Student: We have two sequences. The target is TssE, a type VI secretion system baseplate subunit from Oceanospirillaceae: MFEYSLLQRIAMGDEGANQSLDIGADKLKRSVQLHLQNMFNVRQGSVPTSLDYGLPDFNDLDISSGYATAVSEVRKAIKLSLERYEPRLTSVKVRHIWDEDNQLELRYEITARMNIKDKNVRVRFETLMADEKFFRVTS

The starting binder is a 79-residue minibinder: SRRRRRRLLAAIAKLERELAVNTAGYATSKRRANGTSSSGLKKYYAKRADTYQDNIYDNEDHIILLQFLLRKVEAALAQ

Folding the sequences together gives this model.
Amino acid sequence: MFEYSLLQRIAMGDEGANQSLDIGADKLKRSVQLHLQNMFNVRQGSVPTSLDYGLPDFNDLDISSGYATAVSEVRKAIKLSLERYEPRLTSVKVRHIWDEDNQLELRYEITARMNIKDKNVRVRFETLMADEKFFRVTS
Amino acid sequence: SRRRRRRLLAAIAKLERELAVNTAGYATSKRRANGTSSSGLKKYYAKRADTYQDNIYDNEDHIILLQFLLRKVEAALAQ
């Protein structure tokens, strides 16, 4: 086992503490991102113990509901699912991101707050609903 | 068609009026939530502000769509 000098140990400790804080924050955000990725791809009614877990089936929305209605209904469903089942996020806001060149896919920005080490930090995710109603979540 | 252009302009004007009403409702609800010491009233007005915010987002998204369609109709008429 190599022994570090006193100055190296002091520098390592400070950098190690900062790196541990950053890693912890990144891990927490990644955990939330993975939960969103899973939850948005579960259809309501498929989890017997939590029938409202996940998102509604949006297949009926694509044609019969019109574009503006579909945009609004998916936005509200995403917001509600986070409010119900992702308590690590607060002050959730969901916005549609207009893309005139790709109207078959709906893109949303999700902004919220997370409590990390008693600090209330702002976080941002994006989600894309593809043609087959599969959701991809990124950050 | 000139008829479709007129219908789009009328729809946008209606949505802009609705947006103005929702924006005023949001501002009033936020002011009332901030101006009370009652935790119950704070919750009530915060929930009302949240509802107005959802309506604002819906209005804005719908306006963006209709403005896009209007640009297409105007381009077709200008050919």

Where do they meet?

Tutor: The binder's second helix lies across a helix, a strand and a loop of the target. At one end, binder Asp50, Asp54, Asp58 and Glu60 face the target's basic Arg75, Lys76, Lys79 and Arg95, with binder Tyr57 among them. At the other, binder Ile64, Leu65 and Phe68 gather around target Trp98. Every structure and outcome here is computed, and none is measured. Each variant is compared with the template, the best design so far.

Student: What does Y57N do to the binder?

Tutor: It is expected to reduce affinity sharply. Tyr57 rests against target Arg75 and Arg95, whereas the Asn variant has no reliable predicted placement. An aromatic ring offers arginines a broad surface, which the small amide probably cannot replace.

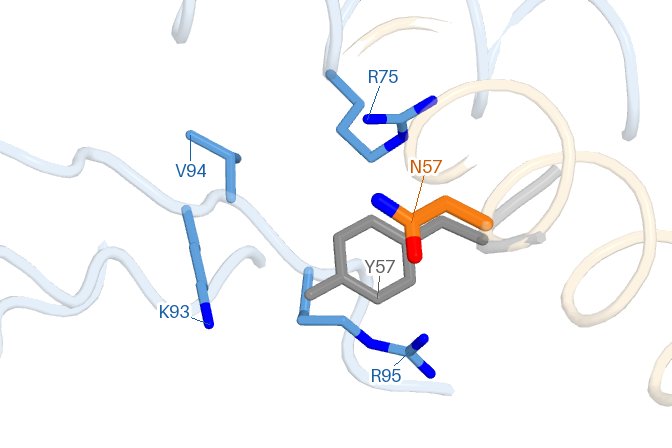
Y57N overlaid on the template's pose near target Arg75 and Arg95, with the old side chain gray, the new one orange and target residues blue. Each close-up shows one of several predicted models, with close polar atoms joined by dashes; some don't hold up in repeat predictions, and the text doesn't count them.

Student: And Y57D together with D58E?

Tutor: Again, a large reduction in affinity is expected. The ring goes, and so does binder Asp58, which hydrogen-bonds to target Ser72 and forms salt bridges with Arg75 and Lys76. Both replacements are acidic, yet the binding mode becomes uncertain, suggesting that complementary charge is not enough.

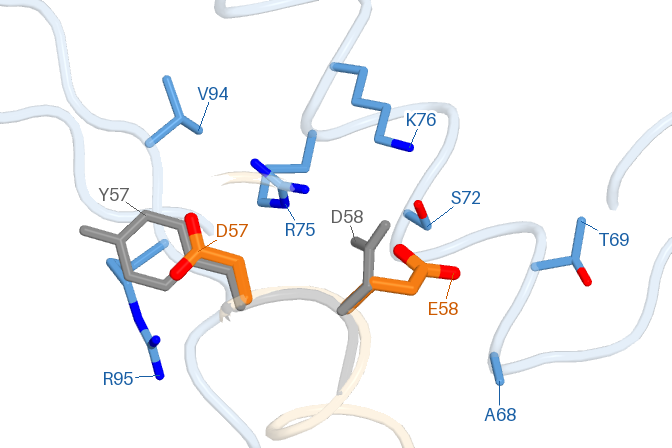
Y57D and D58E overlaid on the template's pose near target Ser72, Arg75, Lys76 and Arg95.

Student: How about Q53K with H62Y?

Tutor: That pair is expected to reduce affinity greatly. Binder Gln53 only grazes target Lys93, and His62 sits against target Ala68. Lysine might repel Lys93, or tyrosine might crowd Ala68, but without a dependable model of the complex, neither can be singled out.

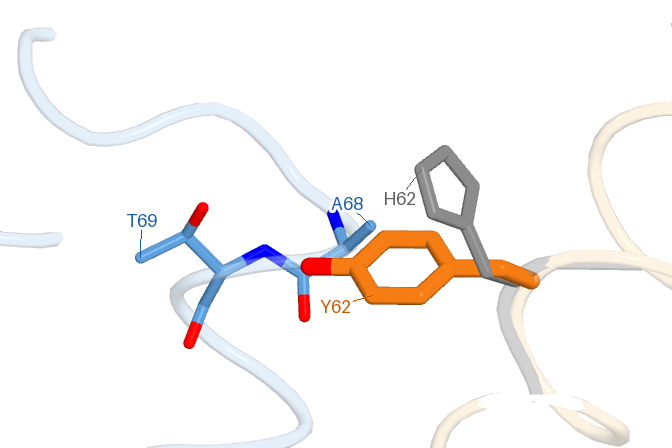
H62Y overlaid on the template's pose beside target Ala68 and Thr69.

Student: What happens with L65I?

Tutor: This change is expected to enhance affinity, so the variant becomes the template. Leu65 touches target Tyr67 and Trp98; isoleucine keeps both and adds Ala68. It is just as hydrophobic but branches nearer the backbone, which may fit this patch more snugly.

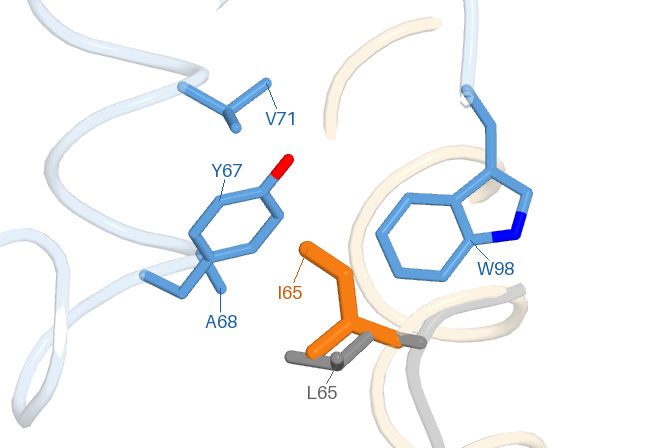
L65I among target Tyr67, Ala68, Val71 and Trp98.

Student: With Ile65 in place, what about Y57L and D58Q?

Tutor: Expect a steep reduction in affinity, with no clear docking arrangement. Leucine is hydrophobic but lacks the flat ring that lay against the target arginines. Glutamine can hydrogen-bond but cannot form Asp58's salt bridges. Either loss could matter.

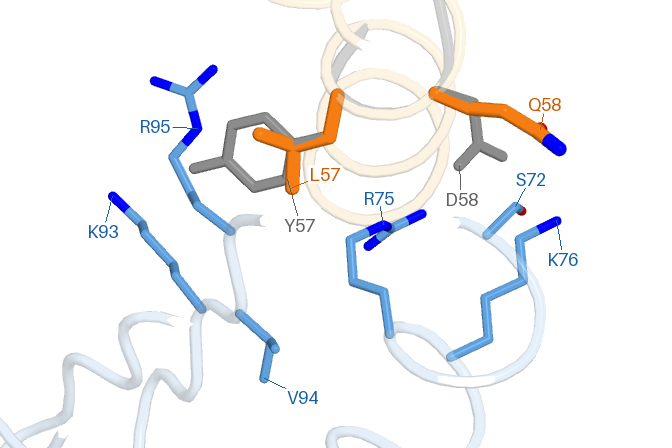
Y57L and D58Q overlaid on the template's pose near target Ser72, Arg75, Lys76 and Arg95.

Student: And D58E by itself?

Tutor: Even alone, it is expected to reduce affinity severely, and the binder's position becomes uncertain. Glutamate keeps the charge but is one carbon longer. Presumably aspartate has just the reach to meet target Ser72, Arg75 and Lys76 together.

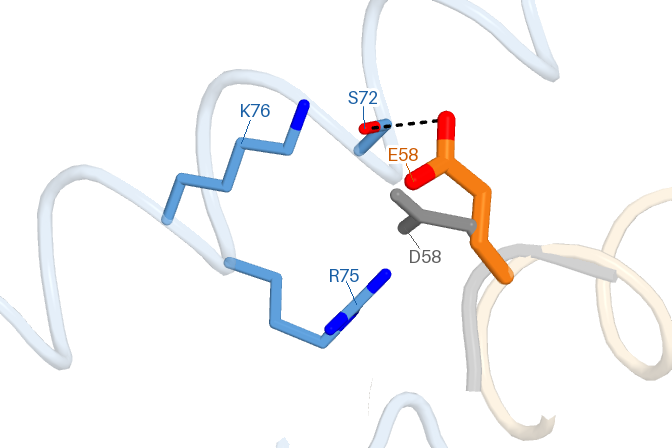
D58E beside target Ser72, Arg75 and Lys76.

Student: What comes of I65F with F68K?

Tutor: Together they are expected to reduce affinity substantially. Binder Ile65 and Phe68 both touch target Trp98, and Phe68 also lies against Glu100 and Gln103. The variant has no trustworthy pose. Swapping the ring at 68 for a flexible, charged chain may uncover Trp98, but the pair gives no verdict on Phe65 alone.

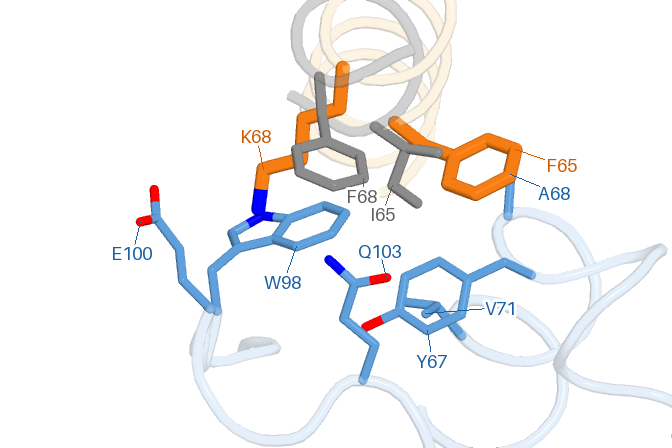
I65F and F68K near target Tyr67, Trp98, Glu100 and Gln103.

Student: What about K30M, in the binder's first helix?

Tutor: Predicted affinity is essentially unchanged, and the template stays. Neither lysine nor methionine makes lasting contact with the target from there.

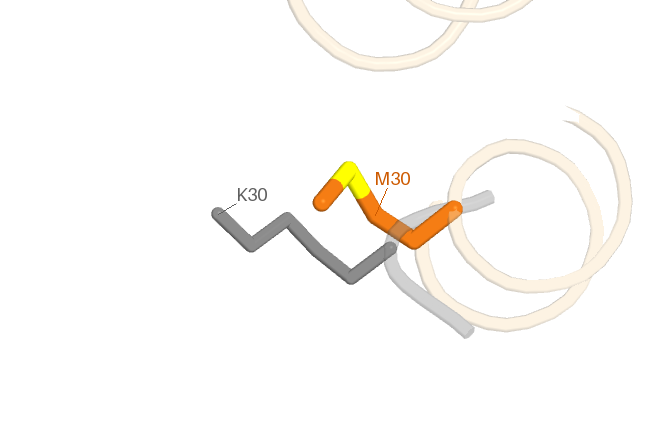
K30M, with no target residue close enough to draw.

Student: Suppose we combine Y57E and E60W?

Tutor: The combination is expected to reduce affinity drastically. In the template, binder Tyr57 lies against target Arg75 and Arg95, while Glu60 forms a salt bridge with Arg95. The variant still offers an acid and an aromatic ring, but in exchanged places, and it cannot be positioned with confidence. It seems to matter where each kind of side chain sits, although the two changes cannot be weighed separately.

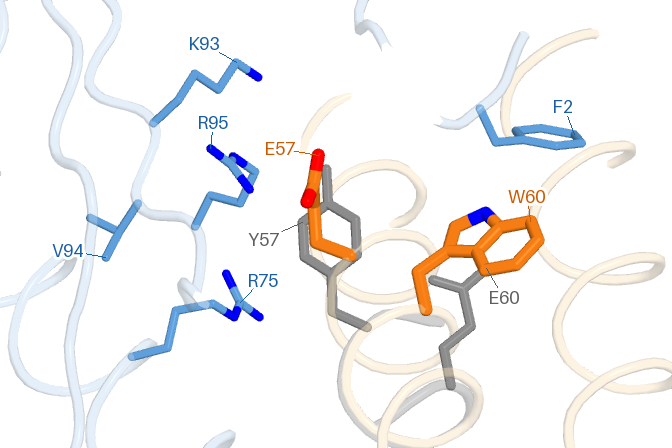
Y57E and E60W near target Arg75, Lys93, Val94 and Arg95.

Student: How does I65Q fare?

Tutor: It is expected to reduce affinity. Glutamine still touches target Tyr67 and Ala68, and even hydrogen-bonds to the Ala68 backbone, but it loses the contact isoleucine makes with Trp98. The new polar bond apparently does not repay the lost hydrophobic contact.

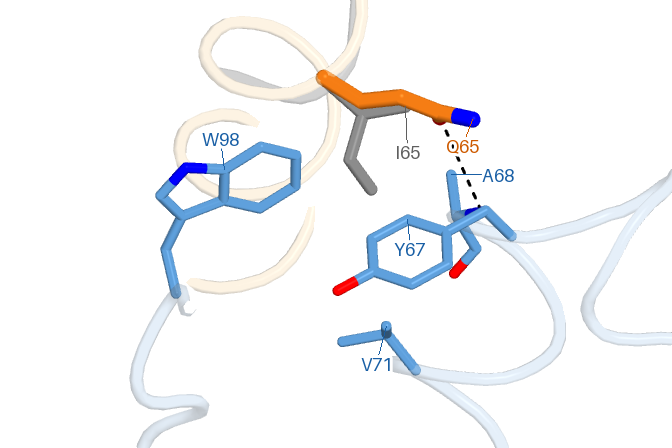
I65Q among target Tyr67, Ala68, Val71 and Trp98.

Student: What does S37T do?

Tutor: Affinity is expected to stay about where it is, so serine remains. Position 37 lies in a binder loop, and neither serine nor the slightly larger threonine stays in touch with the target.

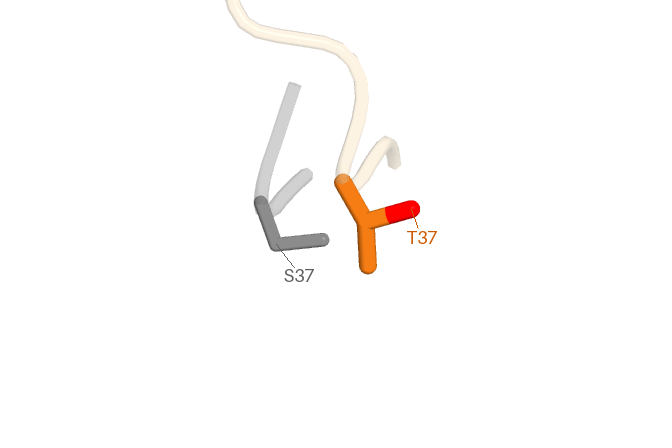
S37T, with no target residue near enough to be shown.

Student: And D61H alongside F68Y?

Tutor: Little difference in affinity is predicted, and the pair is not kept. Binder Asp61 rests on target Val71, whereas histidine lies against target His96 and hydrogen-bonds to it. Tyr68 keeps phenylalanine's contacts with target Trp98 and Glu100 but lets go of Gln103.

Other contacts shift too. Binder Tyr57 gains a hydrogen bond to the backbone of target His96, Asp58 now presses against target Lys76, and Ile65 reaches target Val71. Meanwhile, binder Asp50 loses its salt bridge with target Lys79, and Asp54 loses both its packing and its backbone hydrogen bond with target Arg75. The gains and losses may roughly cancel.

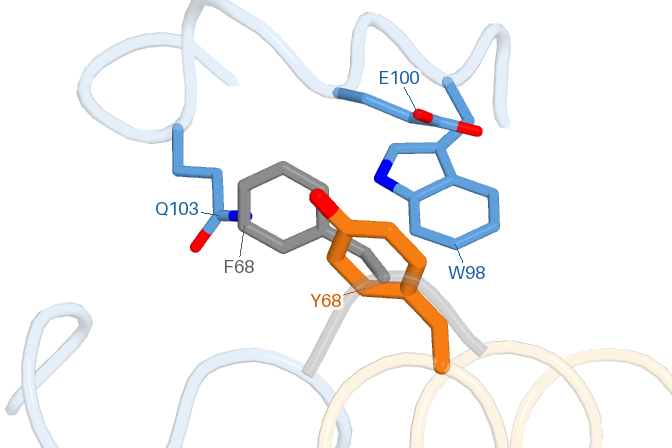
F68Y beside target Trp98, Glu100 and Gln103.

Student: What is the effect of E60D with D61G?

Tutor: These are expected to reduce affinity heavily, leaving no convincing model of the complex. Aspartate is shorter than binder Glu60 and may fall short of target Arg95. Glycine removes the side chain that touched target Val71, and it also tends to destabilize helices. Either or both could be responsible.

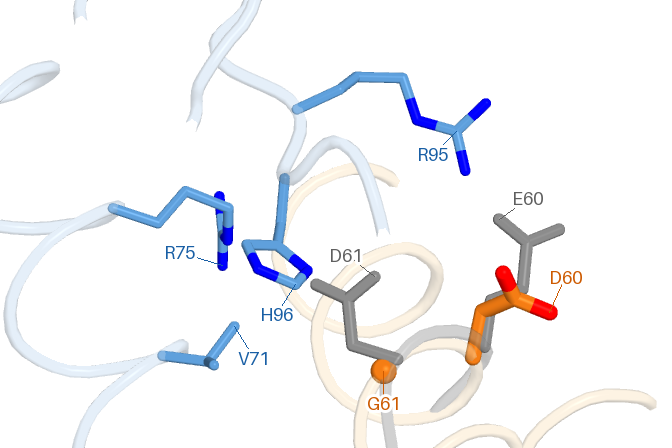
E60D and D61G overlaid on the template's pose near target Val71, Arg75, Arg95 and His96.

Student: What about Q53E plus E60Q?

Tutor: A large reduction in affinity is expected. Where binder Gln53 hardly met target Lys93, glutamate lies against it and forms a salt bridge. At 60, glutamine trades the salt bridge with target Arg95 for a hydrogen bond, and binder Asp54 also stops packing against target Arg75. The net charge is the same, so perhaps an acid is worth more beside Arg95 than beside Lys93. Still, the contacts do not fully explain so large a drop.

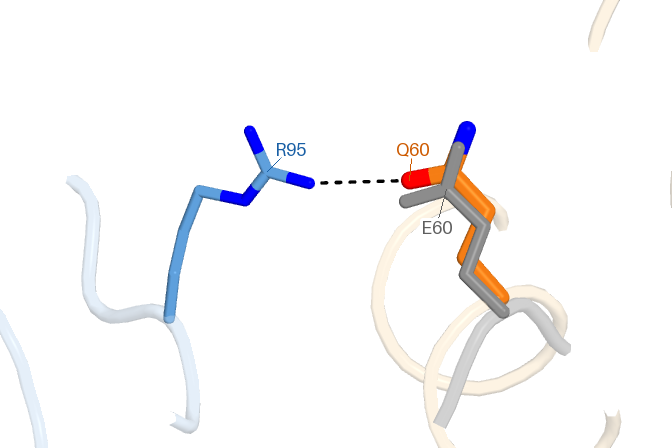
E60Q beside target Arg95.

Student: How do E60K and I64A turn out?

Tutor: They are expected to reduce affinity by a wide margin, and the binder's placement becomes unreliable. Lysine puts a positive charge where Glu60 paired with the positive target Arg95. Alanine removes most of the side chain that Ile64 laid against target Trp98. Both are plausible causes, one in the charged region and one in the hydrophobic patch.

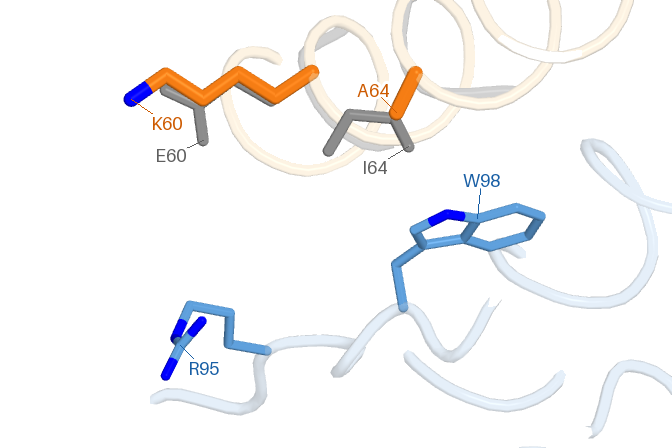
E60K and I64A near target Arg95 and Trp98.

Student: And R3E with I65Y?

Tutor: This variant is expected to enhance affinity, and it becomes the template, carrying both changes forward. Binder position 3, in the first helix, has no persistent target contact as either arginine or glutamate. Tyr65 keeps isoleucine's contacts with target Tyr67 and Trp98 but gives up Ala68, so touching more residues is not the explanation. Its broad ring may suit those two aromatic neighbors better. However, R3E could act indirectly, by easing repulsion in the binder's arginine-rich start, and neither change appears alone.

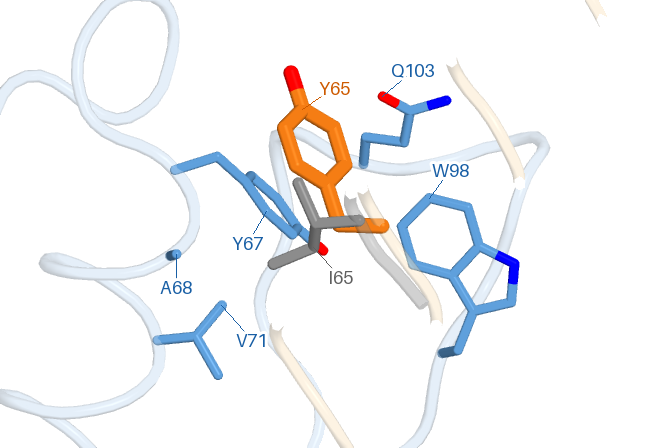
I65Y among target Tyr67, Ala68, Val71, Trp98 and Gln103.

Student: On that template, what does D58F do?

Tutor: It is expected to reduce affinity markedly, with no settled pose. Phenylalanine can supply neither Asp58's hydrogen bond to target Ser72 nor its salt bridges with Arg75 and Lys76. A ring sits well one position earlier, but this spot appears to call for a small acid.

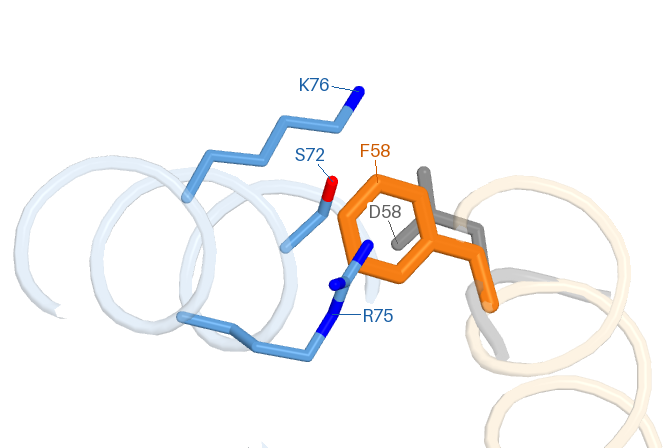
D58F overlaid on the template's pose near target Ser72, Arg75 and Lys76.

Student: And K30M, now that Glu3 and Tyr65 are present?

Tutor: As before, no real shift in affinity is expected, and Lys30 stays. Both side chains remain clear of any steady contact with the target.

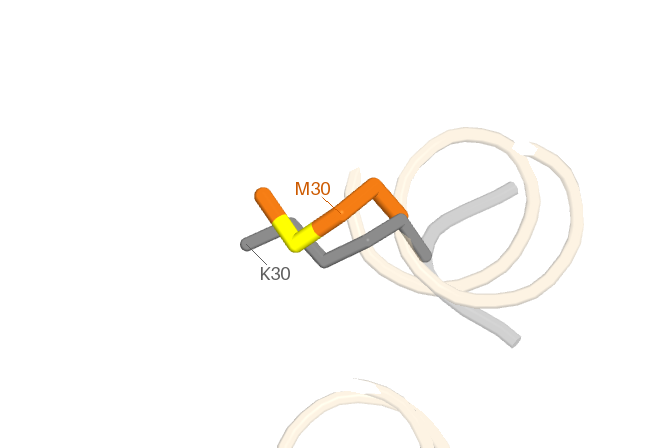
K30M, with no target residue in drawing range.

Student: What if T23S accompanies K30M?

Tutor: Predicted affinity remains much the same, and neither change is kept. Both positions are in the binder's first helix, and neither engages the target consistently before or after.

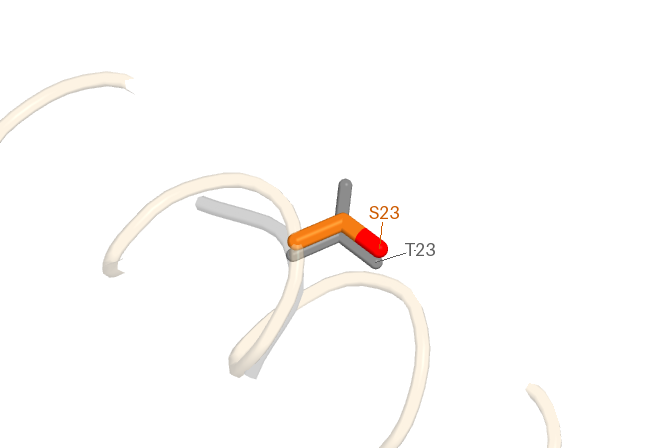
T23S, with no target residue close enough to appear.

Student: Which design is best overall?

Tutor: It is the one carrying R3E and L65Y, the latter reached by way of isoleucine, and it is expected to enhance affinity greatly over the starting binder. Its sequence is: SRERRRRLLAAIAKLERELAVNTAGYATSKRRANGTSSSGLKKYYAKRADTYQDNIYDNEDHIIYLQFLLRKVEAALAQ

Its interface is predicted with confidence and keeps the original layout, with Tyr65 now lying against target Tyr67 and Trp98.

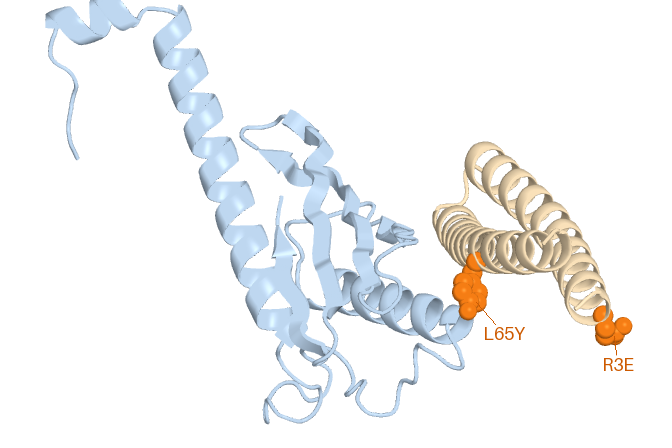
The whole final complex, with the target pale blue, the binder pale orange and the side chains that differ from the start as orange spheres.

Student: So what does this target want from a binder?

Tutor: The predictions favor a helix that presents acids to the target's basic region and hydrophobic side chains to the patch around Trp98. At binder position 58 they favor aspartate specifically, meeting target Ser72, Arg75 and Lys76, since even glutamate fares badly. At 57 they favor tyrosine, lying against target Arg75 and Arg95. Glu60 also appears valuable opposite Arg95, although it is only ever changed along with another residue. Binder Asp50, Asp54 and Arg71 add salt bridges, but their worth is not tested directly.

Around target Trp98, the predictions favor a hydrophobic or aromatic residue at binder position 65. Isoleucine is preferred to leucine, and tyrosine, accompanied by Glu3, comes out highest. Ile64 and a ring at 68 complete that patch, though the evidence for them comes from paired changes.

The predictions argue against removing the ring at 57, lengthening or neutralizing the acids at 58 and 60, and giving up contact with Trp98 for a hydrogen bond. The changes at binder positions 23, 30 and 37, away from the interface, make little predicted difference.